# Substitutions in an antibody Fv against PepK

The target is PepK from Sulfolobaceae: MEKGLESIIKKALLEILEIYFGNSKTEKDFDKIYEDVKDSFGYARLDNIRKQLGMTEEQFYGRFREHIMKNYELIQGGQEGMILHGVLYGIIKKR

The starting Fv, numbered sequentially along each chain: VH: QVQLQQSGADLVRPGASVKLSCTASGFTFTNIALHWVKQRPEQGLEWIGRIQLGNGNTKYAPKFQDKATLTADTSSNTAYLQLSSLTSEDTAVYYCGRPNGVDSWGQGTTLTVSS VL: DIVMTQSQKLMSTSVGDRVSITCKASQIIDIFVAWYQQKPGQSPKPLIYLATKRLTGVPDRFTGSGSGTDFTLTINNVQSDDLADYFCLQEDSGSITFGAGTKLELK

Here is the predicted structure of the unmutated complex.
């Protein structure tokens, strides 16, 4: 019982720390990477920004969904992205 | 309407350095990237790198990382391509440009490296 | 780094024909492909971006297609004005690499 509870608490703490690591990246960090990786027409892949930030898909889209929706146009395509009404949006352009 | 005017043709000796310029006229702009491209007849087009005029950030093709230096002077709306340790392989036409519009490239600068 | 291969160096055609110029990327680059035209003695000129989108002023006889690694520029109803070198390029992470080019000439 005591060992089982300790293991559950340790796992929960590790998960909380991983969330905090994901949330340490700011909207400025996102925008700075976007400016570096966008093409000459302003298009960038979301997975490329995520990988350069060093974030998992869950961390990245959980942290930045609202920022992306507010400040960027979503373009259908890419290998990963946000799914809205069954459509994959993995490419963005700044509004 | 922005136009890009490049510096004139240059003849230099091997081992020297040269600084080519590209001046924007018309409106100037802070979030504009200027790209530099090398063209030799046998080699086609080679991307050298780009510089973002608003913040000075640069990105280089690996082949040019130790050959080229991109700088900009926003007060004069001029971008510069410096090429070092020149060899005959650097003989080419060099274009500066913005890829996102028709007629958004300069006229080219012919560089000749000869003994 | 990403290599863009244009396997056709020279293509001969006739006015009114349909020509397809191909380009292959060494890795998946989605749709981050552009096509440039260069006429003798002139600066390069963009035609197509995002694999399929024409720039303003480009005639609709120029069409781009493809995604992933395989891309095509198609010129329908070729005109003498279309004699040029055609380059594909990728811009998948803010860096550019060009294909070696395809020269289009009349028979």
């Amino acid at each position: 019982m005591e060992k089982g509870l300790e293991s559950i608490i340790k796992k929960a703490l590790l998960e909380i720390l991983e969330i905090y690591f994901g949330n340490s990246k700011t909207e400025k960090d996102f925008d700075k990477i976007y400016e570096d990786v966008k093409d000459s027409f302003g298009y960038a892949r979301l997975d490329n920004i995520r990988k350069q930030l060093g974030m998992t898909e869950e961390q990245f889209y959980g942290r930045f969904r609202e920022h992306i929706m507010k400040n960027y146009e979503l373009i259908q395509g890419g290998q990963e992205g946000m799914i809205l009404h069954g459509v994959l949006y993995g490419i963005i352009k700044k509004r | 309407q922005v136009q890009l005017q490049q510096s004139g043709a240059d003849l230099v000796r091997p081992g020297a350095s040269v600084k080519l310029s590209c001046t924007a006229s018309g409106f100037t702009f802070t979030n504009i990237a200027l790209h530099w491209v090398k063209q030799r007849p046998e080699q086609g087009l080679e991307w050298i790198g780009r510089i973002q005029l608003g913040n000075g950030n640069t990105k280089y093709a690996p082949k040019f990382q130790d050959k080229a230096t991109l700088t900009a002077d926003t007060s004069s709306n001029t971008a510069y391509l410096q090429l070092s340790s020149l060899t005959s392989e650097d003989t080419a036409v060099y274009y500066c440009g913005r890829p996102n519009g028709v007629d958004s490239w300069g006229q080219g600068t012919t560089l000749t490296v000869s003994s | 780094d990403i290599v863009m291969t244009q396997s056709q160096k020279l293509m001969s055609t006739s006015v009114g024909d349909r020509v397809s110029i191909t380009c292959k990327a060494s890795q998946i680059i989605d749709i981050f492909v552009a096509w440039y035209q260069q006429k003798p003695g002139q600066s390069p000129k963009p035609l197509i971006y995002l694999a399929t989108k024409r720039l303003t002023g480009v005639p609709d006889r120029f069409t781009g297609s493809g995604s992933g690694t395989d891309f095509t520029l198609t010129i329908n109803n070729v005109q003498s004005d279309d004699l040029a070198d055609y380059f594909c390029l990728q811009e998948d992470s803010g860096s550019i690499t060009f294909g070696a080019g395809t020269k289009l000439e009349l028979k």

All structures and changes in binding described here come from computation, and none has been checked by experiment.

Round 1. H to L at VH position 35, with D to Y at VL position 30, is predicted to be harmless, with no gain to displace the starting design. L35 trades a hydrogen bond to target S40 for simple packing. Y30 still lies against target R45, giving up a bond to the target's G78 backbone but reaching its Q79. The exchanges may roughly cancel.

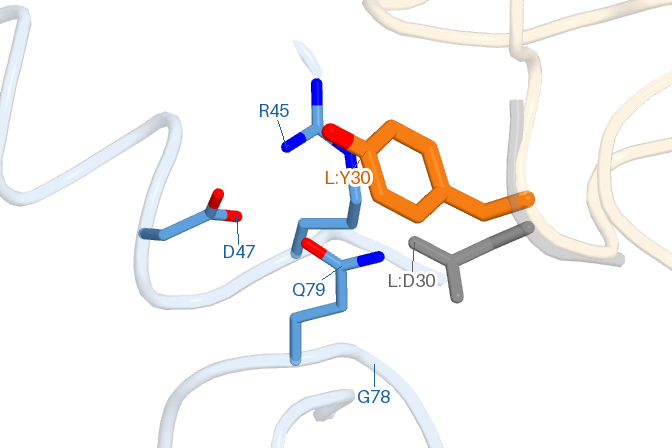
VL D30 to Y near target R45, G78 and Q79, with the old side chain gray, the new one orange and target residues blue. Throughout, dashed lines are the polar contacts of just the one model drawn; some don't hold up in repeat predictions, and the text doesn't count them.

Round 2. Three VL substitutions, D to M at position 30, D to L at 92 and G to Y at 94, give a much poorer predicted binder. No reliable pose emerges, so only the old contacts can guide us. D30 bonded to the target's G78 backbone, D92 paired with its R45, and G94 made a main-chain bond to its V37, where a bulky ring may not fit.

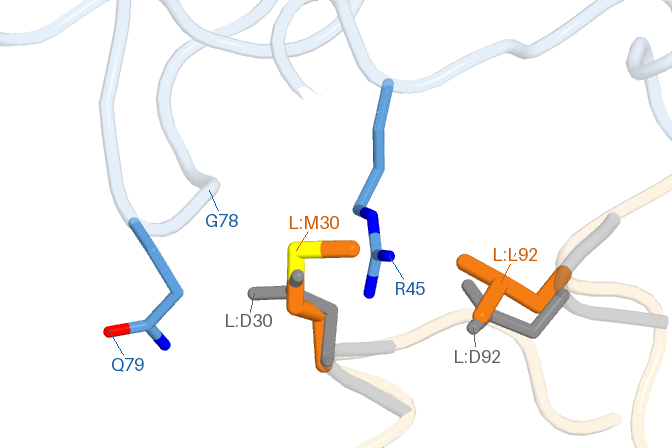
VL D30 to M and D92 to L, overlaid on the earlier pose near target R45, G78 and Q79.

Round 3. K to R at VH position 59, I to P at VL 31 and S to T at VL 93 leave predicted binding about unchanged, and the start remains the current lead. Arginine keeps lysine's salt bridge and backbone bond to target D36, and proline still meets target I91. T93 loses serine's hydrogen bond to target N48, apparently at little cost.

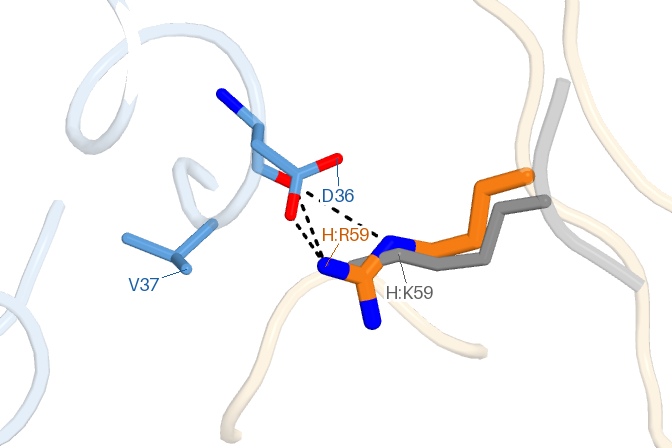
VH K59 to R beside target D36 and V37.

Round 4. With F to K at VL position 32 and G to E at VL 94, the Fv is predicted to bind far more weakly. It has no dependable pose. F32 sat among target D39, Y43, A44, R45 and I91, and a flexible, charged lysine is probably a poor replacement for that ring. Losing the glycine beside target V37 could also contribute.

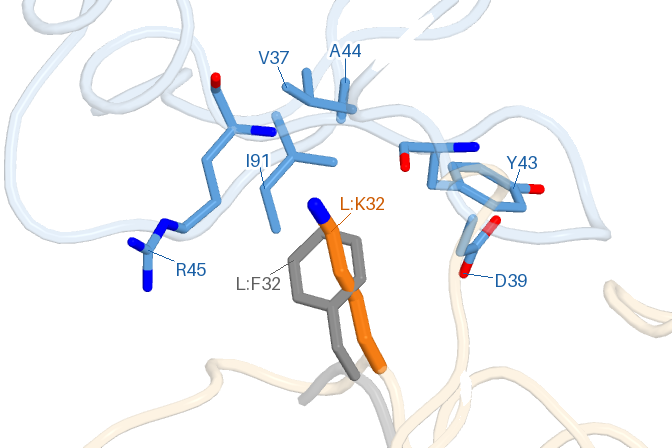
VL F32 to K, overlaid on the earlier pose among target D39, Y43, R45 and I91.

Round 5. N to G at VH position 100, with D to Y at VL 92, gives a much better predicted binder, which becomes the current lead. Y92 replaces the salt bridge to target R45 with packing and a hydrogen bond from its own backbone. Aromatic rings suit arginine's broad, flat surface, which may explain the gain. G100 only grazes target F41, where asparagine packed, and could instead be giving the loop room. The gain comes even though VH R50 and K59 lose their salt bridges to target D36.

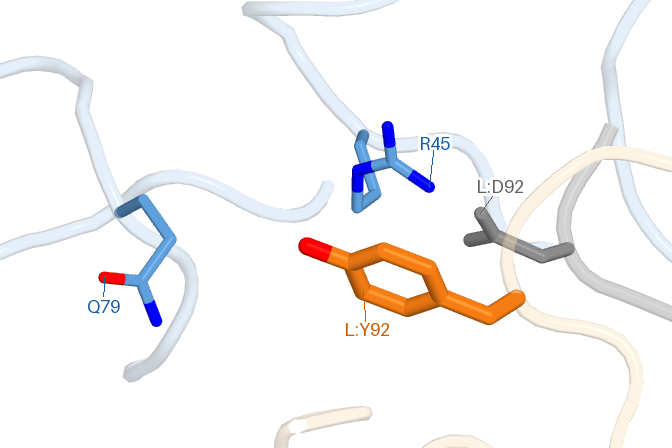
VL D92 to Y beside target R45 and Q79.

Round 6. In VL, L to I at position 55, E to S at 91 and Y to T at 92 are together predicted to be harmful. The pose shifts, I55 lets go of target F41, and T92 no longer holds target R45. S91 removes a like charge near target D39 and hydrogen-bonds to it, but that seemingly cannot make up for the lost packing.

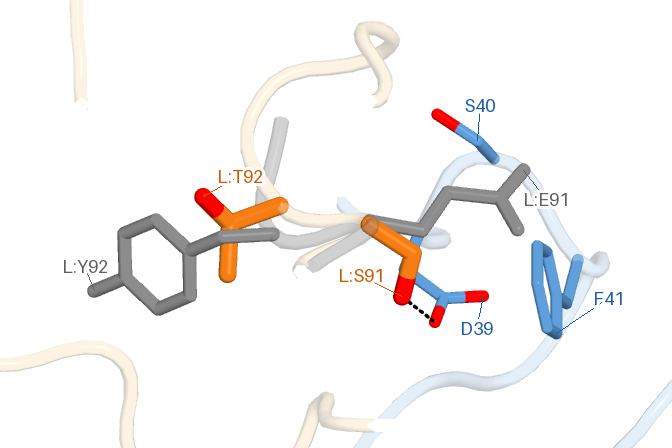
VL E91 to S and Y92 to T near target D39, S40 and F41, with the old binder overlaid on the new pose.

Round 7. Q to L at VH position 52, with D to N at VL 30, is predicted to be very harmful. The complex cannot be placed with confidence. Both old side chains bonded to the target backbone, Q52 at E35 and D30 at G78. Round 1 lost both bonds without penalty, so these contacts alone do not explain the result.

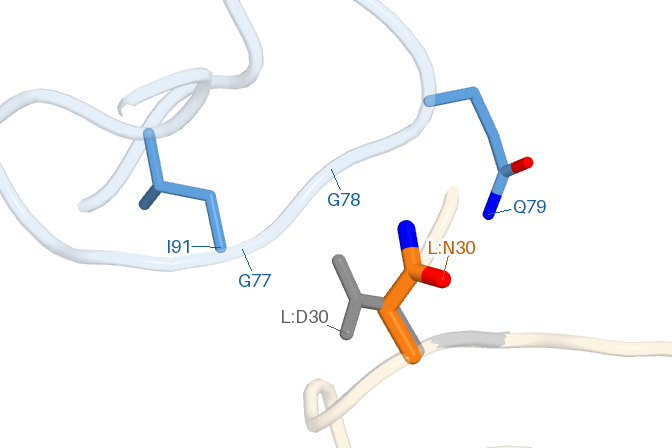
VL D30 to N, overlaid on the earlier pose near target G78 and Q79.

Round 8. L to I at VL position 55, E to I at VL 91 and S to A at VL 93 make a far poorer predicted binder. No convincing pose is found. In the current lead, L55 rests on target F41, E91 hydrogen-bonds to target S40 and S93 to target R45. Isoleucine and alanine side chains cannot make those bonds, a plausible part of the loss.

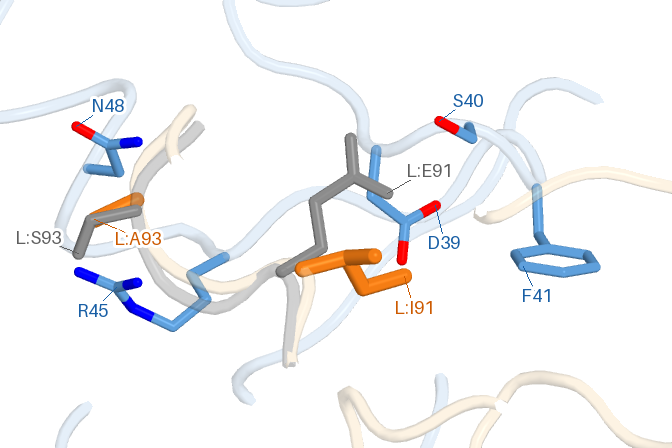
VL E91 to I and S93 to A, overlaid on the earlier pose near target D39, S40 and R45.

Round 9. The variant with P to L at VH position 99, L to A at VL 55 and S to T at VL 95 is predicted to bind more weakly. L99 only brushes target S40, where proline packed, and A55 loses target F41, probably because it is too short. Position 95 makes no lasting contact either way.

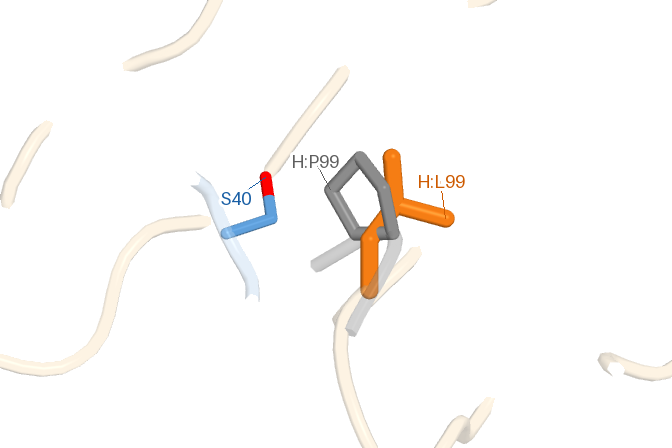
VH P99 to L beside target S40.

Round 10. G to S at VH position 100, L to W at VL 50 and Y to R at VL 92 are predicted to do substantial harm. The pose becomes uncertain. Both substitutions from round 5 are replaced, and R92 would put a positive charge against target R45. Tryptophan may also crowd target Y43, on which L50 rested.

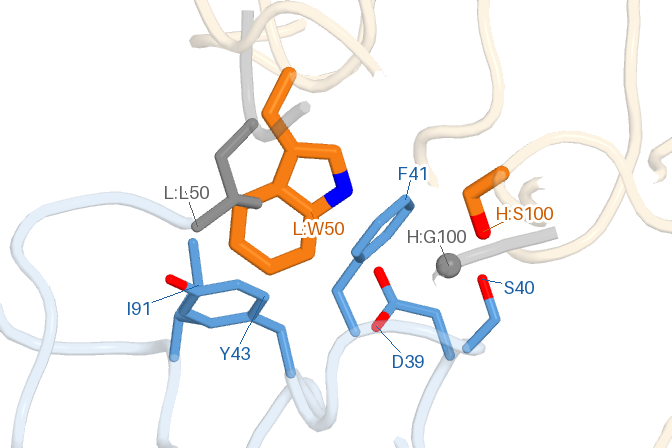
VL L50 to W and VH G100 to S near target S40, F41 and Y43.

Round 11. N to F at VH position 57, with L to K at VL 55, yields a poorer predicted binder. N57 had only a marginal contact with target D36, and F57 has none that persists. The likelier cause is K55, which, like isoleucine and alanine before it, fails to keep leucine's hydrophobic contact with target F41.

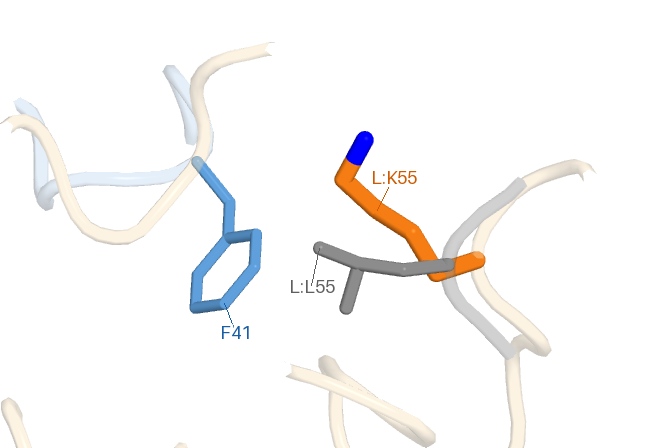
VL L55 to K near target F41.

Round 12. P to M at VH position 99, with I to L at VL 31, is predicted to be helpful, and the pair joins the current lead. Both new side chains touch only lightly, M99 at target S40 and F41, L31 at target Q76 and I91. Elsewhere, VL D30 settles against target G78 and VL K53 against target Y43, so the benefit may be indirect.

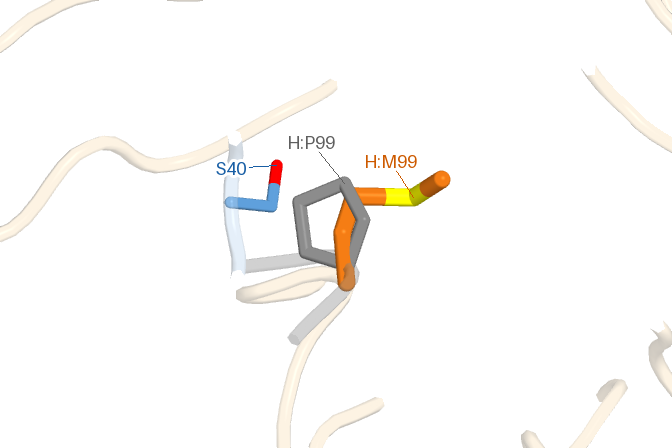
VH P99 to M beside target S40.

Round 13. R to K at VH position 98, with F to W at VL 32, is predicted to weaken binding greatly. K98 drops a faint contact with target S40. W32 still meets target D39, R45 and I91 and picks up A44, but loses target Y43, as does VL K53. Being aromatic may not be enough here, since the larger ring seems to sit differently.

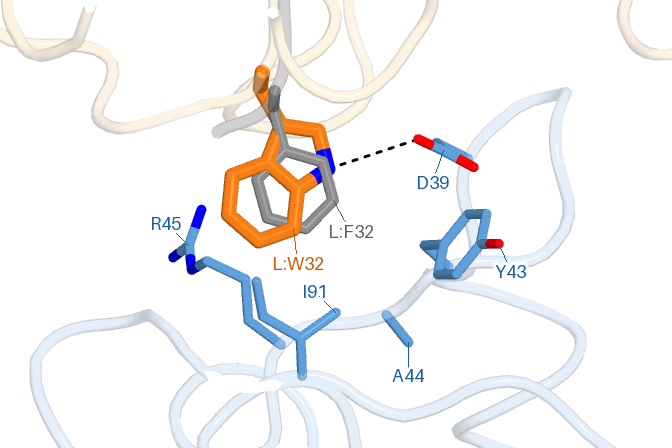
VL F32 to W among target D39, Y43, A44, R45 and I91.

Round 14. D to H at VL position 30 and Y to S at VL 92 produce a poorer predicted binder. H30 leaves target G78 for target R45 and Q79. S92 keeps the main-chain bond to R45 but loses tyrosine's packing there and its other hydrogen bonds to R45 and Q79, suggesting that the side chain matters. Renewed salt bridges from VH R50 and K59 to target D36 do not make up the difference.

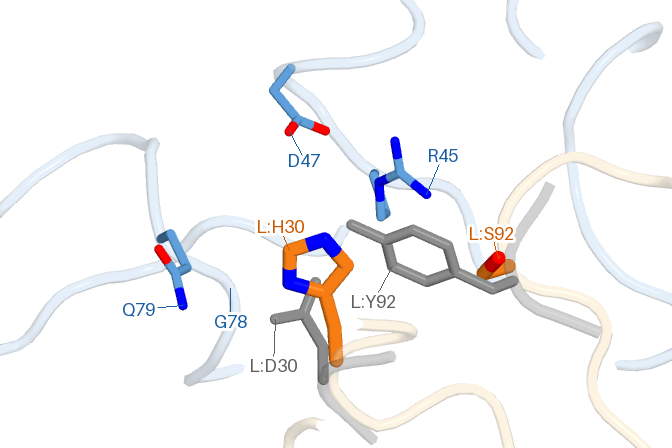
VL D30 to H and Y92 to S near target R45, G78 and Q79.

Round 15. With G to L at VH position 101 and F to I at VL 32, the design is predicted to bind much more weakly. L101 gains packing on target F41, but I32 keeps only target D39, losing Y43, R45 and I91. The smaller, branched side chain probably cannot cover the surface that the ring did.

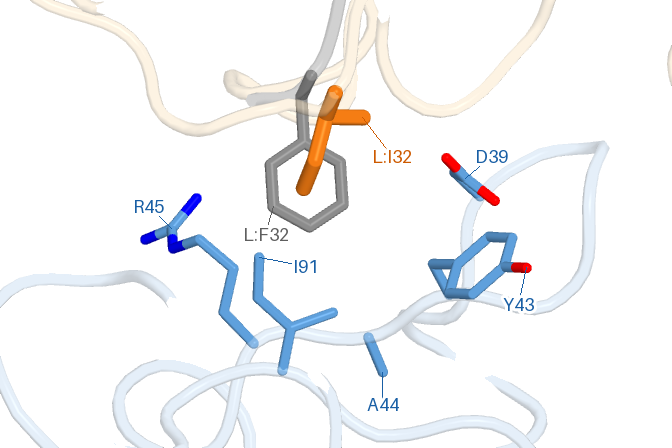
VL F32 to I among target D39, Y43, R45 and I91.

Round 16. F to I at VH position 29, N to K at VH 57 and I to R at VL 96 are predicted to tighten binding, and all three enter the current lead. Only R96 reaches the target, lightly, at K38 and D39. VH R50 regains its salt bridge to target D36 and VL A34 meets target F41, while VH H35 loses its bond to target S40. Added positive charge may suit the acidic D36 and D39, though the contacts single out no one substitution.

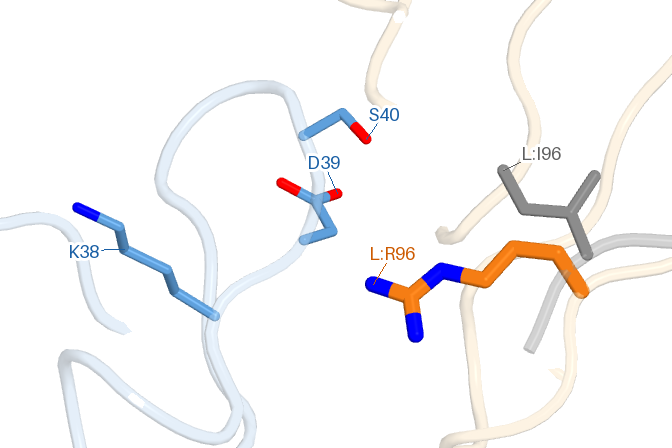
VL I96 to R near target K38, D39 and S40.

Round 17. A to V at VH position 33, with T to S at VL 52, is predicted to be harmless but no better, so the current lead stands. Neither position holds the target before or after. VH K57 forms a salt bridge to target D36 without an evident benefit.

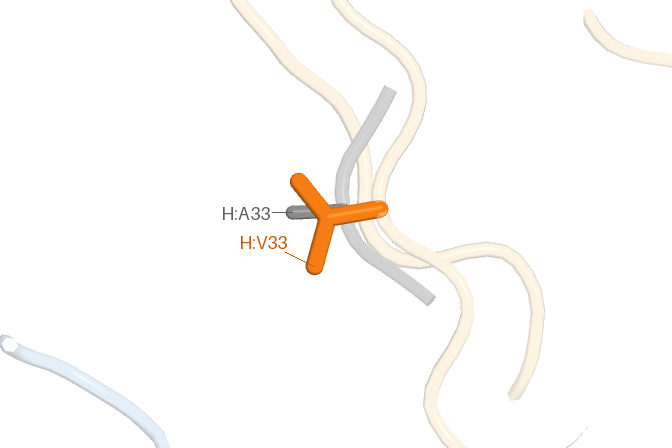
VH A33 to V, with no target residue close enough to draw.

Round 18. In VL, D to N at position 30, F to I at 32 and Y to E at 92 give a far poorer predicted binder. N30 moves from target G78 to target R45, and I32 loses target I91. E92 both packs against R45 and forms a salt bridge with it, yet this apparently cannot compensate for removing two aromatic rings.

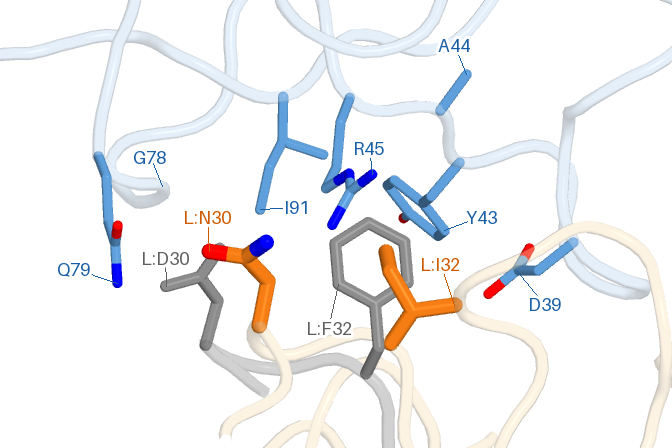
VL F32 to I and D30 to N near target Y43, R45, G78 and I91.

The best design is the lead from round 16, carrying VH I29, K57, M99 and G100 and VL L31, Y92 and R96. It has a confidently modelled interface and is predicted to bind much more tightly than the start.

Its sequence is: VH: QVQLQQSGADLVRPGASVKLSCTASGFTITNIALHWVKQRPEQGLEWIGRIQLGNGKTKYAPKFQDKATLTADTSSNTAYLQLSSLTSEDTAVYYCGRMGGVDSWGQGTTLTVSS VL: DIVMTQSQKLMSTSVGDRVSITCKASQIIDLFVAWYQQKPGQSPKPLIYLATKRLTGVPDRFTGSGSGTDFTLTINNVQSDDLADYFCLQEYSGSRTFGAGTKLELK

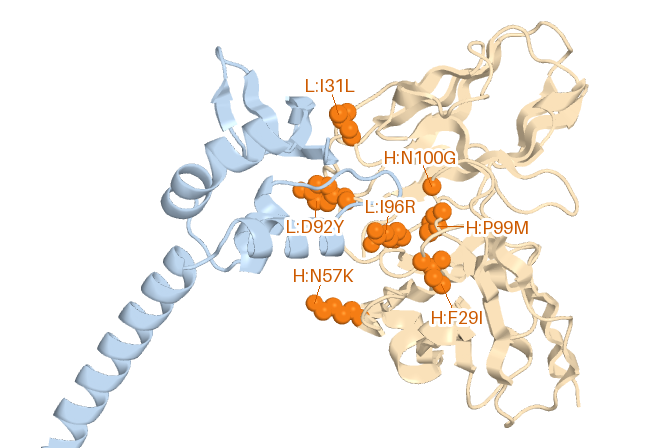
The final complex, with PepK pale blue, the Fv pale orange and side chains that differ from the start as orange spheres.

Against PepK, the predictions favor close packing over target F41, Y43 and R45, supplied mostly by VL. They favor phenylalanine at VL 32, spanning target D39, Y43, R45 and I91, and tyrosine at VL 92 against R45. Leucine is preferred at VL 55, where it joins VL A34, P46 and Y49 around F41, while VL Y49, L50 and K53 cover Y43.

Among polar contacts, the predictions favor keeping VL E91 bonded to target S40, which the backbone of VH R98 also holds. Positive charge toward target D36 and D39, as from VH R50 and VL R96, looks compatible, although extra salt bridges alone do not reliably improve predicted binding. VH G100 and M99 and VL L31 belong to favorable pairs but touch only lightly.

The predictions argue against replacing VL F32 or L55, even with similar residues, against small or charged side chains at VL 92, and against large ones at VL G94. Every round combines substitutions, so each of these preferences is inferred from the pattern across variants.